Client: The target is a cupin from Hyphomicrobiales.

Target sequence: MTASVKVRRLRADASGLSRFDTFEIERAMTIFAPPALPFPVSKPTSASRFVLLQLPAGWIGERHPSPARQILFCLAGCVRVTPGAGKPVTVGVGDTWLMEDTTGSGHKTEVISHVPFEAAVVQIPDEELR

Starting nanobody: QVQLVESGGGLVQPGGSLRLSCVASGFTAIRTAANWFRQAPGKEREFVAGVGGRDGRTYYADSVKGRFTVSRDDAKNTVYLQMNSLKPEDTGVYYCKRRHPDGIGDLWGQGTQVTVSS

The predicted pose of the binder on its target:
Amino acid sequence: MTASVKVRRLRADASGLSRFDTFEIERAMTIFAPPALPFPVSKPTSASRFVLLQLPAGWIGERHPSPARQILFCLAGCVRVTPGAGKPVTVGVGDTWLMEDTTGSGHKTEVISHVPFEAAVVQIPDEELR
Amino acid sequence: QVQLVESGGGLVQPGGSLRLSCVASGFTAIRTAANWFRQAPGKEREFVAGVGGRDGRTYYADSVKGRFTVSRDDAKNTVYLQMNSLKPEDTGVYYCKRRHPDGIGDLWGQGTQVTVSS
Repeated sequence: MTASVKVRRLRADASGLSRFDTFEIERAMTIFAPPALPFPVSKPTSASRFVLLQLPAGWIGERHPSPARQILFCLAGCVRVTPGAGKPVTVGVGDTWLMEDTTGSGHKTEVISHVPFEAAVVQIPDEELR
Repeated sequence: QVQLVESGGGLVQPGGSLRLSCVASGFTAIRTAANWFRQAPGKEREFVAGVGGRDGRTYYADSVKGRFTVSRDDAKNTVYLQMNSLKPEDTGVYYCKRRHPDGIGDLWGQGTQVTVSS
């Protein structure tokens, strides 16, 4: 079993159509919290601010680009994300979604769970994760 | 107080040109992405053109590629859309969208009407 984390990344192509791809964040055994023994930790990524958001069950958003470059961690519920091109992607508990489609036509988000969708959304400075 | 103000719309004949401006007021929009959208009556709002924040890359919907040019002048806090070879299908209200300065969500302008007579 690898220690990597799969991240769903959404970014616009030259025509402004957002598309998903996947990349992995590696974790290495790290002395992170001495005197604790080492455990797997990813390379640090700078972040500016975060919010906690909730979308009610049955919520349907209009297609829009992401307002900023940001990474979403799903805490509860589940959404279906329809990109500009390609198949929809489901984002549920434990999934990670990097939004980079700040230009272009964007994506559509729909809450498909019976419970509200809850997530932490962390803004990533433009200089990070290059 | 914080707003985006579009201007430059109007009535033009097919084949004509217009230049739209979007001025950020009450904040500085340096190195942020800017997008132009349009909406025709009875249709959904659609992406037209955009310019990336950090990289300055430009993006164009297929329907406008080669005819429209987006640009950004950070010193004037302004984004432009040069529209050439206009067609009746380009008729609609054109909106500017940028990141809200408080860091959360989008800021939209009020829109400017573009009418291309058939």

All structures and binding outcomes discussed here are computed predictions, not measurements.

Does A33→L/I104→L cost us anything in binding to the target?

Consultant: Yes, predicted binding falls. Numbering sequentially along the chain, these substitutions enlarge a side chain in the binder's CDR1 loop and reshape one in CDR3. Neither version has a reliable placement on the target, so contacts cannot explain the drop. The starting design remains the parent sequence.

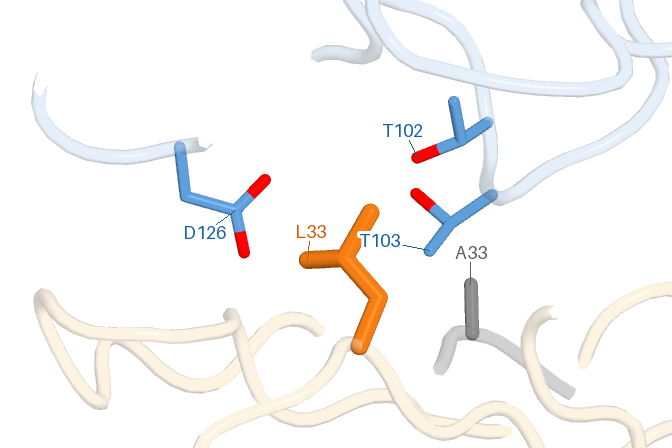
A33→L is shown near target T102, T103 and D126, with the old side chain gray, the new one orange and target residues blue. Only one of the repeated predictions is pictured each time, with dashes for its possible hydrogen bonds; the discussion ignores those that don't recur across predictions.

Client: Imagine a mutant that differs from the parent sequence only by G52→S/R54→N. How does its affinity compare?

Consultant: It is predicted to be lower. CDR2 gives up a flexible glycine and a positive charge for two small polar residues. The binding arrangement is uncertain before and after, leaving the cause open, and both substitutions are dropped.

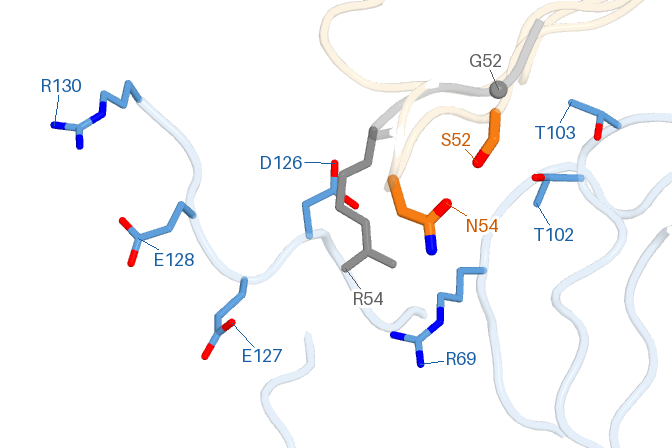
G52→S/R54→N is shown with target residues including R69, T102, T103 and D126.

Client: How would you describe the impact of N35→R on binding?

Consultant: Negative, according to the prediction. A compact amide in CDR1 becomes a long, charged side chain, but there is still no dependable interface to interpret. The binder keeps N35.

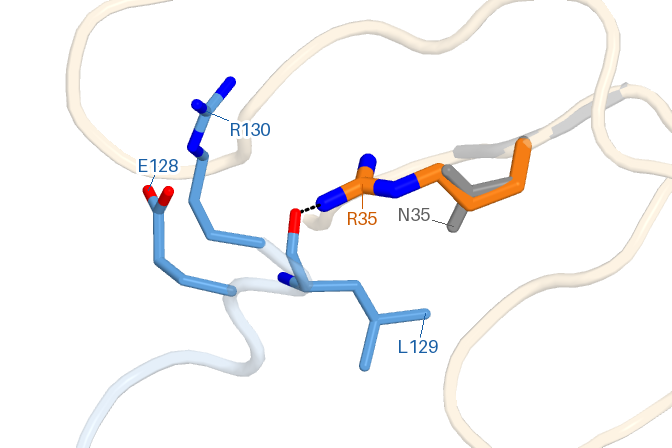
N35→R is shown near target E128, L129 and R130, with the old binder laid onto the new pose.

Client: Does D106→S sacrifice binding strength?

Consultant: No, predicted strength improves, and the binder now has a credible position on the target. Its new CDR3 serine only grazes target P67, so the benefit may come from removing aspartate's negative charge more than from any contact serine makes. This mutant becomes the parent sequence.

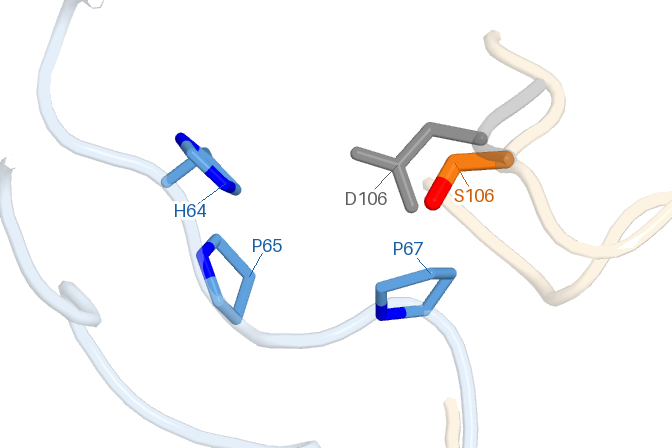
D106→S is shown with target H64, P65 and P67.

Client: Say whether R54→T/I104→F raises binding.

Consultant: It does in the prediction, and both substitutions carry forward. In CDR2, threonine rests against target D126, as arginine does. In CDR3, isoleucine meets target V51 and Q123, while phenylalanine also reaches R49, F50 and V121. The broad ring plausibly covers this partly hydrophobic strand surface better, though the gain cannot be assigned to either substitution alone.

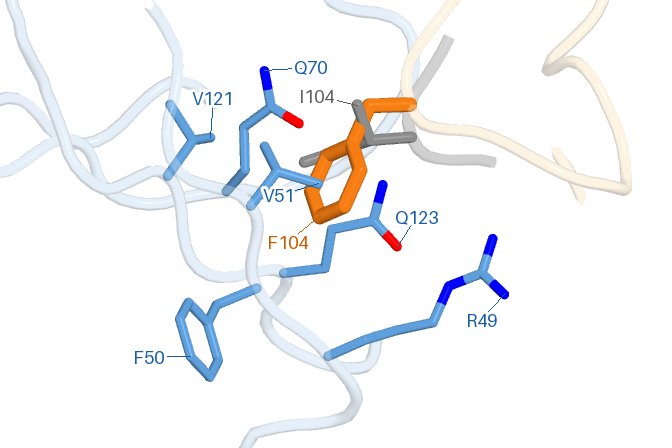
I104→F is shown with target R49, F50, V51, Q70, V121 and Q123.

Client: Does R99→Y/P101→L cost us any binding?

Consultant: Yes, modelled binding weakens, so neither CDR3 substitution stays. Tyrosine preserves arginine's contacts with target P67 and A68 and its hydrogen bond to Q123, while removing a positive charge near target R49. Leucine, like proline, only brushes that R49. Elsewhere, binder K97 loses contact with target P65, which may contribute, but the two substitutions' effects cannot be separated.

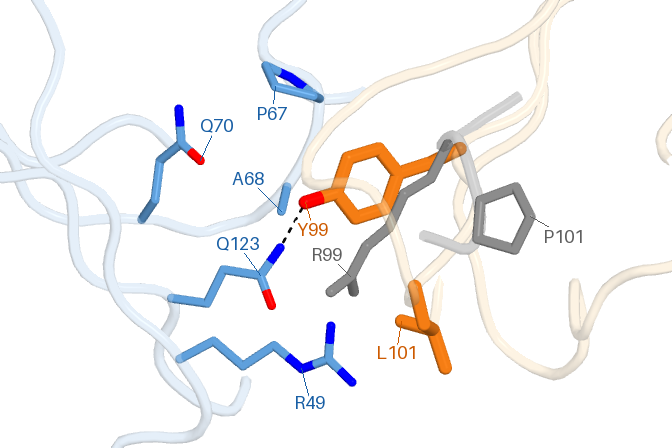
R99→Y/P101→L is shown with target R49, P67, A68, Q70 and Q123.

Client: Suppose the only difference from the parent sequence is P101→I. How does affinity compare?

Consultant: Expected affinity is lower. Proline makes marginal contact with target R49, and isoleucine finds no consistent partner. So small a contact change explains little; perhaps proline's rigid ring helps hold CDR3 in a useful shape. The binder keeps P101.

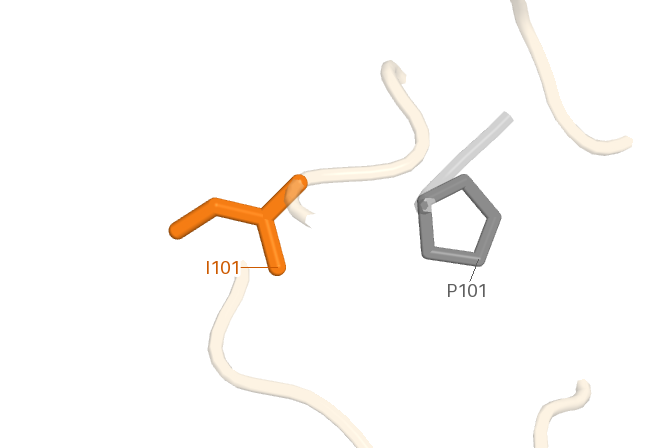
P101→I is shown with no target residue close enough to be drawn.

Client: What is the impact of A33→H on binding?

Consultant: Positive, by the prediction. Both side chains lie against target T102, but histidine adds a hydrogen bond from CDR1 to the backbone of target P67. Its polar ring can donate a bond to a backbone carbonyl, which alanine's methyl group cannot, and that probably explains the gain. H33 joins the parent sequence.

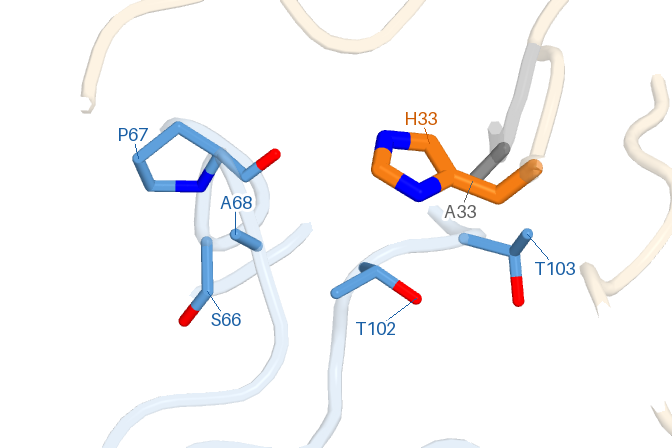
A33→H is shown with target S66, P67, A68, T102 and T103.

Client: Does H33→P sacrifice binding strength?

Consultant: Yes, computed strength declines. Proline still touches target T102 but has no donor for the hydrogen bond to the P67 backbone. Binder K65, in the framework, also loses contact with target S15, suggesting an effect beyond the immediate site. Histidine stays.

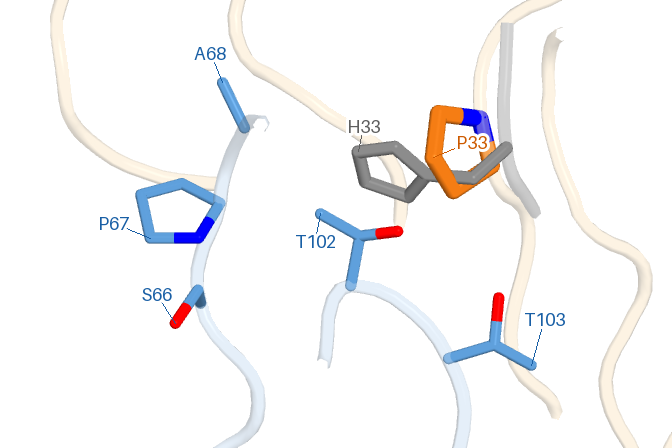
H33→P is shown with target S66, P67, A68, T102 and T103.

Client: Tell me whether G103→L raises binding.

Consultant: It does, as modelled, and L103 carries forward. The CDR3 glycine only skims target R49 and Q123. With leucine there, the binder backbone forms a hydrogen bond to R49, and neighbouring binder F104 gains one from its backbone to Q123. Since both bonds use the main chain, leucine may help by restricting a flexible loop to a shape that fits the target's strands.

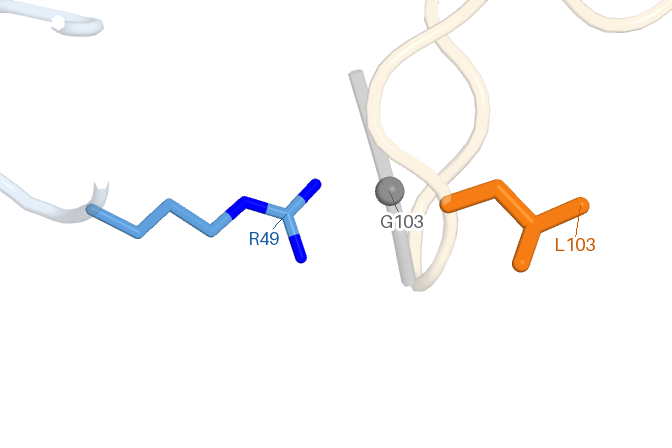
G103→L is shown with target R49.

Client: Does R99→D cost us anything in binding?

Consultant: Yes, the predicted loss is large. Binder R99 sits near the similarly charged target R49, so a negative residue might look attractive. But arginine also contacts target A68 and hydrogen-bonds to Q123, and with aspartate the binder no longer has a reliable placement. Aspartate may be too short to supply those contacts, or its charge too costly to bury. R99 stays.

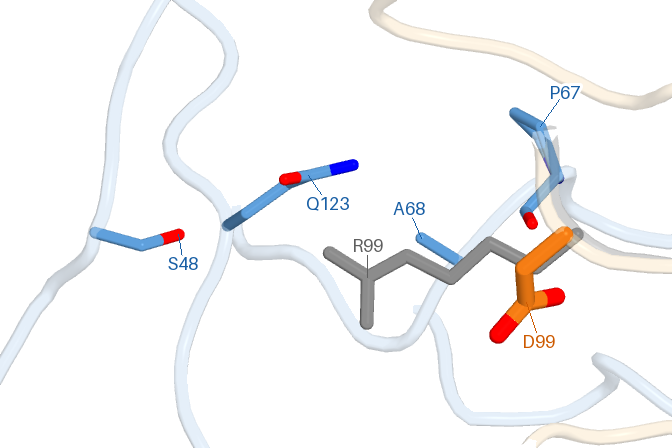
R99→D is shown with target S48, P67, A68 and Q123.

Client: Picture the parent sequence with just T54→D. Where does its affinity stand?

Consultant: Lower, in the prediction. In the current parent sequence, T54 both touches and hydrogen-bonds to target D126. Aspartate keeps the contact and bonds through its backbone, but brings a negative charge close to target E127. Repulsion from this acidic stretch is a likely cause, and binder H33 also loses its bond to target P67. Threonine is retained.

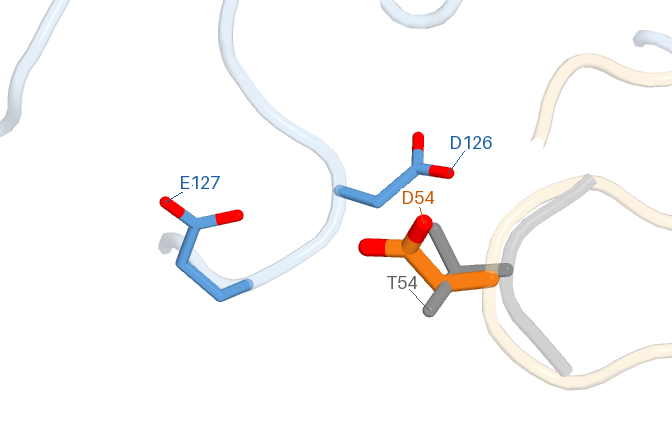
T54→D is shown with target D126 and E127.

Client: How would you describe the effect of F104→Y?

Consultant: Negative for predicted binding. Tyrosine keeps contact with target V51 and Q123 and gains a hydrogen bond to Q70. However, it gives up phenylalanine's contacts with target R49, F50 and V121, along with the backbone bond to Q123. Binder H33 also loses its bond to target P67, and binder K97 its contact with target P65. Accommodating the hydroxyl may shift the ring and disturb the wider fit, so F104 stays.

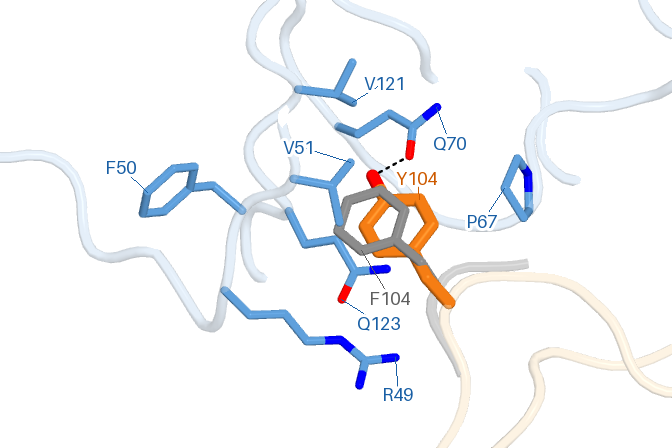
F104→Y is shown with target residues including R49, F50, V51, Q70, V121 and Q123.

Client: Does Y59→Q sacrifice binding strength?

Consultant: No, predicted strength is about the same. The CDR2 tyrosine spreads across target A12, D13, A14, G16 and T103. Glutamine retains the A14 and G16 contacts and hydrogen-bonds to T103, which may offset its smaller footprint. With no clear gain, the parent sequence keeps Y59.

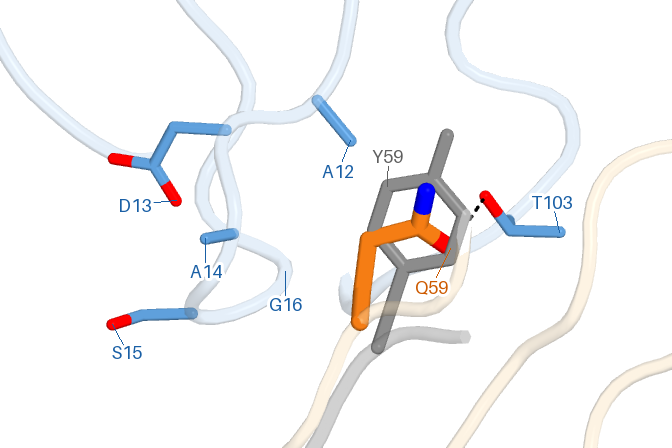
Y59→Q is shown with target A12, D13, A14, S15, G16 and T103.

Client: Say whether H33→A raises binding.

Consultant: It doesn't; it is predicted to lower it. Returning to alanine preserves contact with target T102 but removes both the T103 contact and the hydrogen bond to the P67 backbone. That supports the idea that histidine's reach and polarity matter here, and H33 remains.

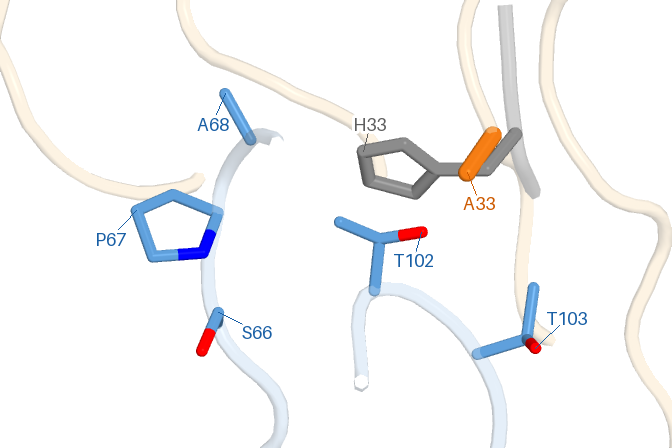
H33→A is shown with target S66, P67, A68, T102 and T103.

Client: Does A34→L/L103→D cost us any binding?

Consultant: Yes, predicted binding falls sharply, and neither substitution is kept. Binder position 34 in CDR1 hardly meets target T103 in either form, and D103 retains leucine's backbone bond to target R49. The losses appear elsewhere: binder K97 leaves target P65, and binder F104 loses its backbone bond to target Q123. Extra bulk at 34 or charge at 103 could disturb the loops, but this mutant cannot tell us which.

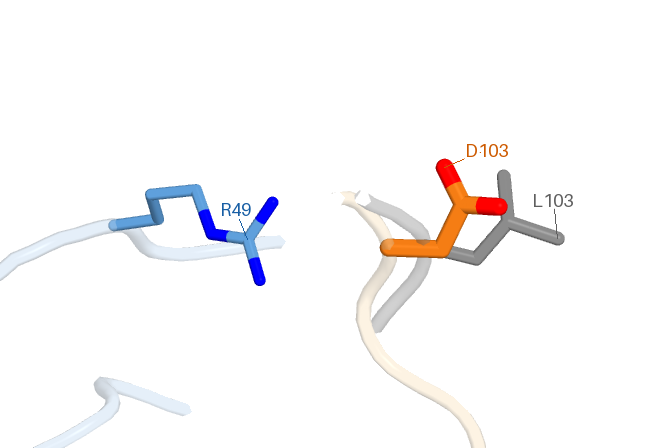
L103→D is shown with target R49.

Client: Which design comes out best overall?

Consultant: The one carrying A33→H/R54→T/G103→L/I104→F/D106→S. It is predicted to bind far better than the starting design, with a confidently modelled interface.

Final sequence: QVQLVESGGGLVQPGGSLRLSCVASGFTAIRTHANWFRQAPGKEREFVAGVGGTDGRTYYADSVKGRFTVSRDDAKNTVYLQMNSLKPEDTGVYYCKRRHPDLFGSLWGQGTQVTVSS

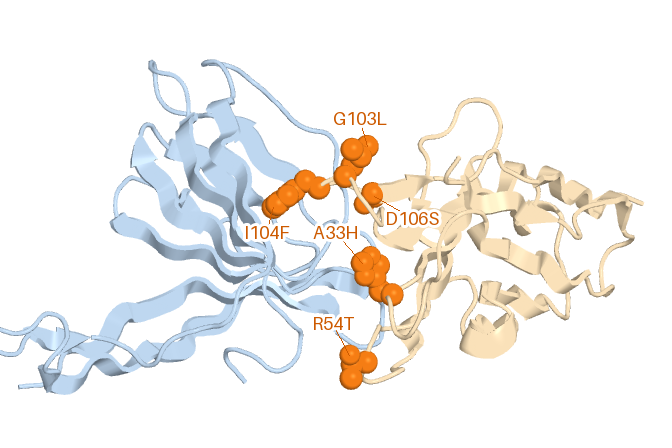
The final complex is shown with the target pale blue, the binder pale orange and side chains that differ from the start as orange spheres.

Client: What does this target want from a binder?

Consultant: The predictions favor a CDR3 that fits closely against the target strands bearing R49, V51 and Q123. At binder position 104, that means phenylalanine's nonpolar ring over tyrosine. At 103, leucine does better than glycine, apparently by supporting backbone hydrogen bonds. Arginine suits 99 despite the nearby positive charge, while proline at 101 and a small, neutral serine at 106 are favored with little direct contact.

In the other loops, the predictions favor histidine at 33 to reach the target P67 backbone, and an uncharged hydrogen-bonding threonine at 54 beside target D126. Binder position 59 accepts either tyrosine or glutamine, and binder N35 bonds to the backbone of target T102 and G104. The framework also takes part: binder F37 meets target P65, binder F47 covers target G16, G104 and S105, and binder Y60, D62 and K65 bond to the target's A14–S15 loop. Alternatives at those framework positions are untested.

The predictions argue against aspartate at binder positions 54, 99 and 106, alanine or proline at 33, and leucine at 34 paired with aspartate at 103. They favor preserving the surrounding fit over gaining one hydrogen bond or an apparent charge match at its expense.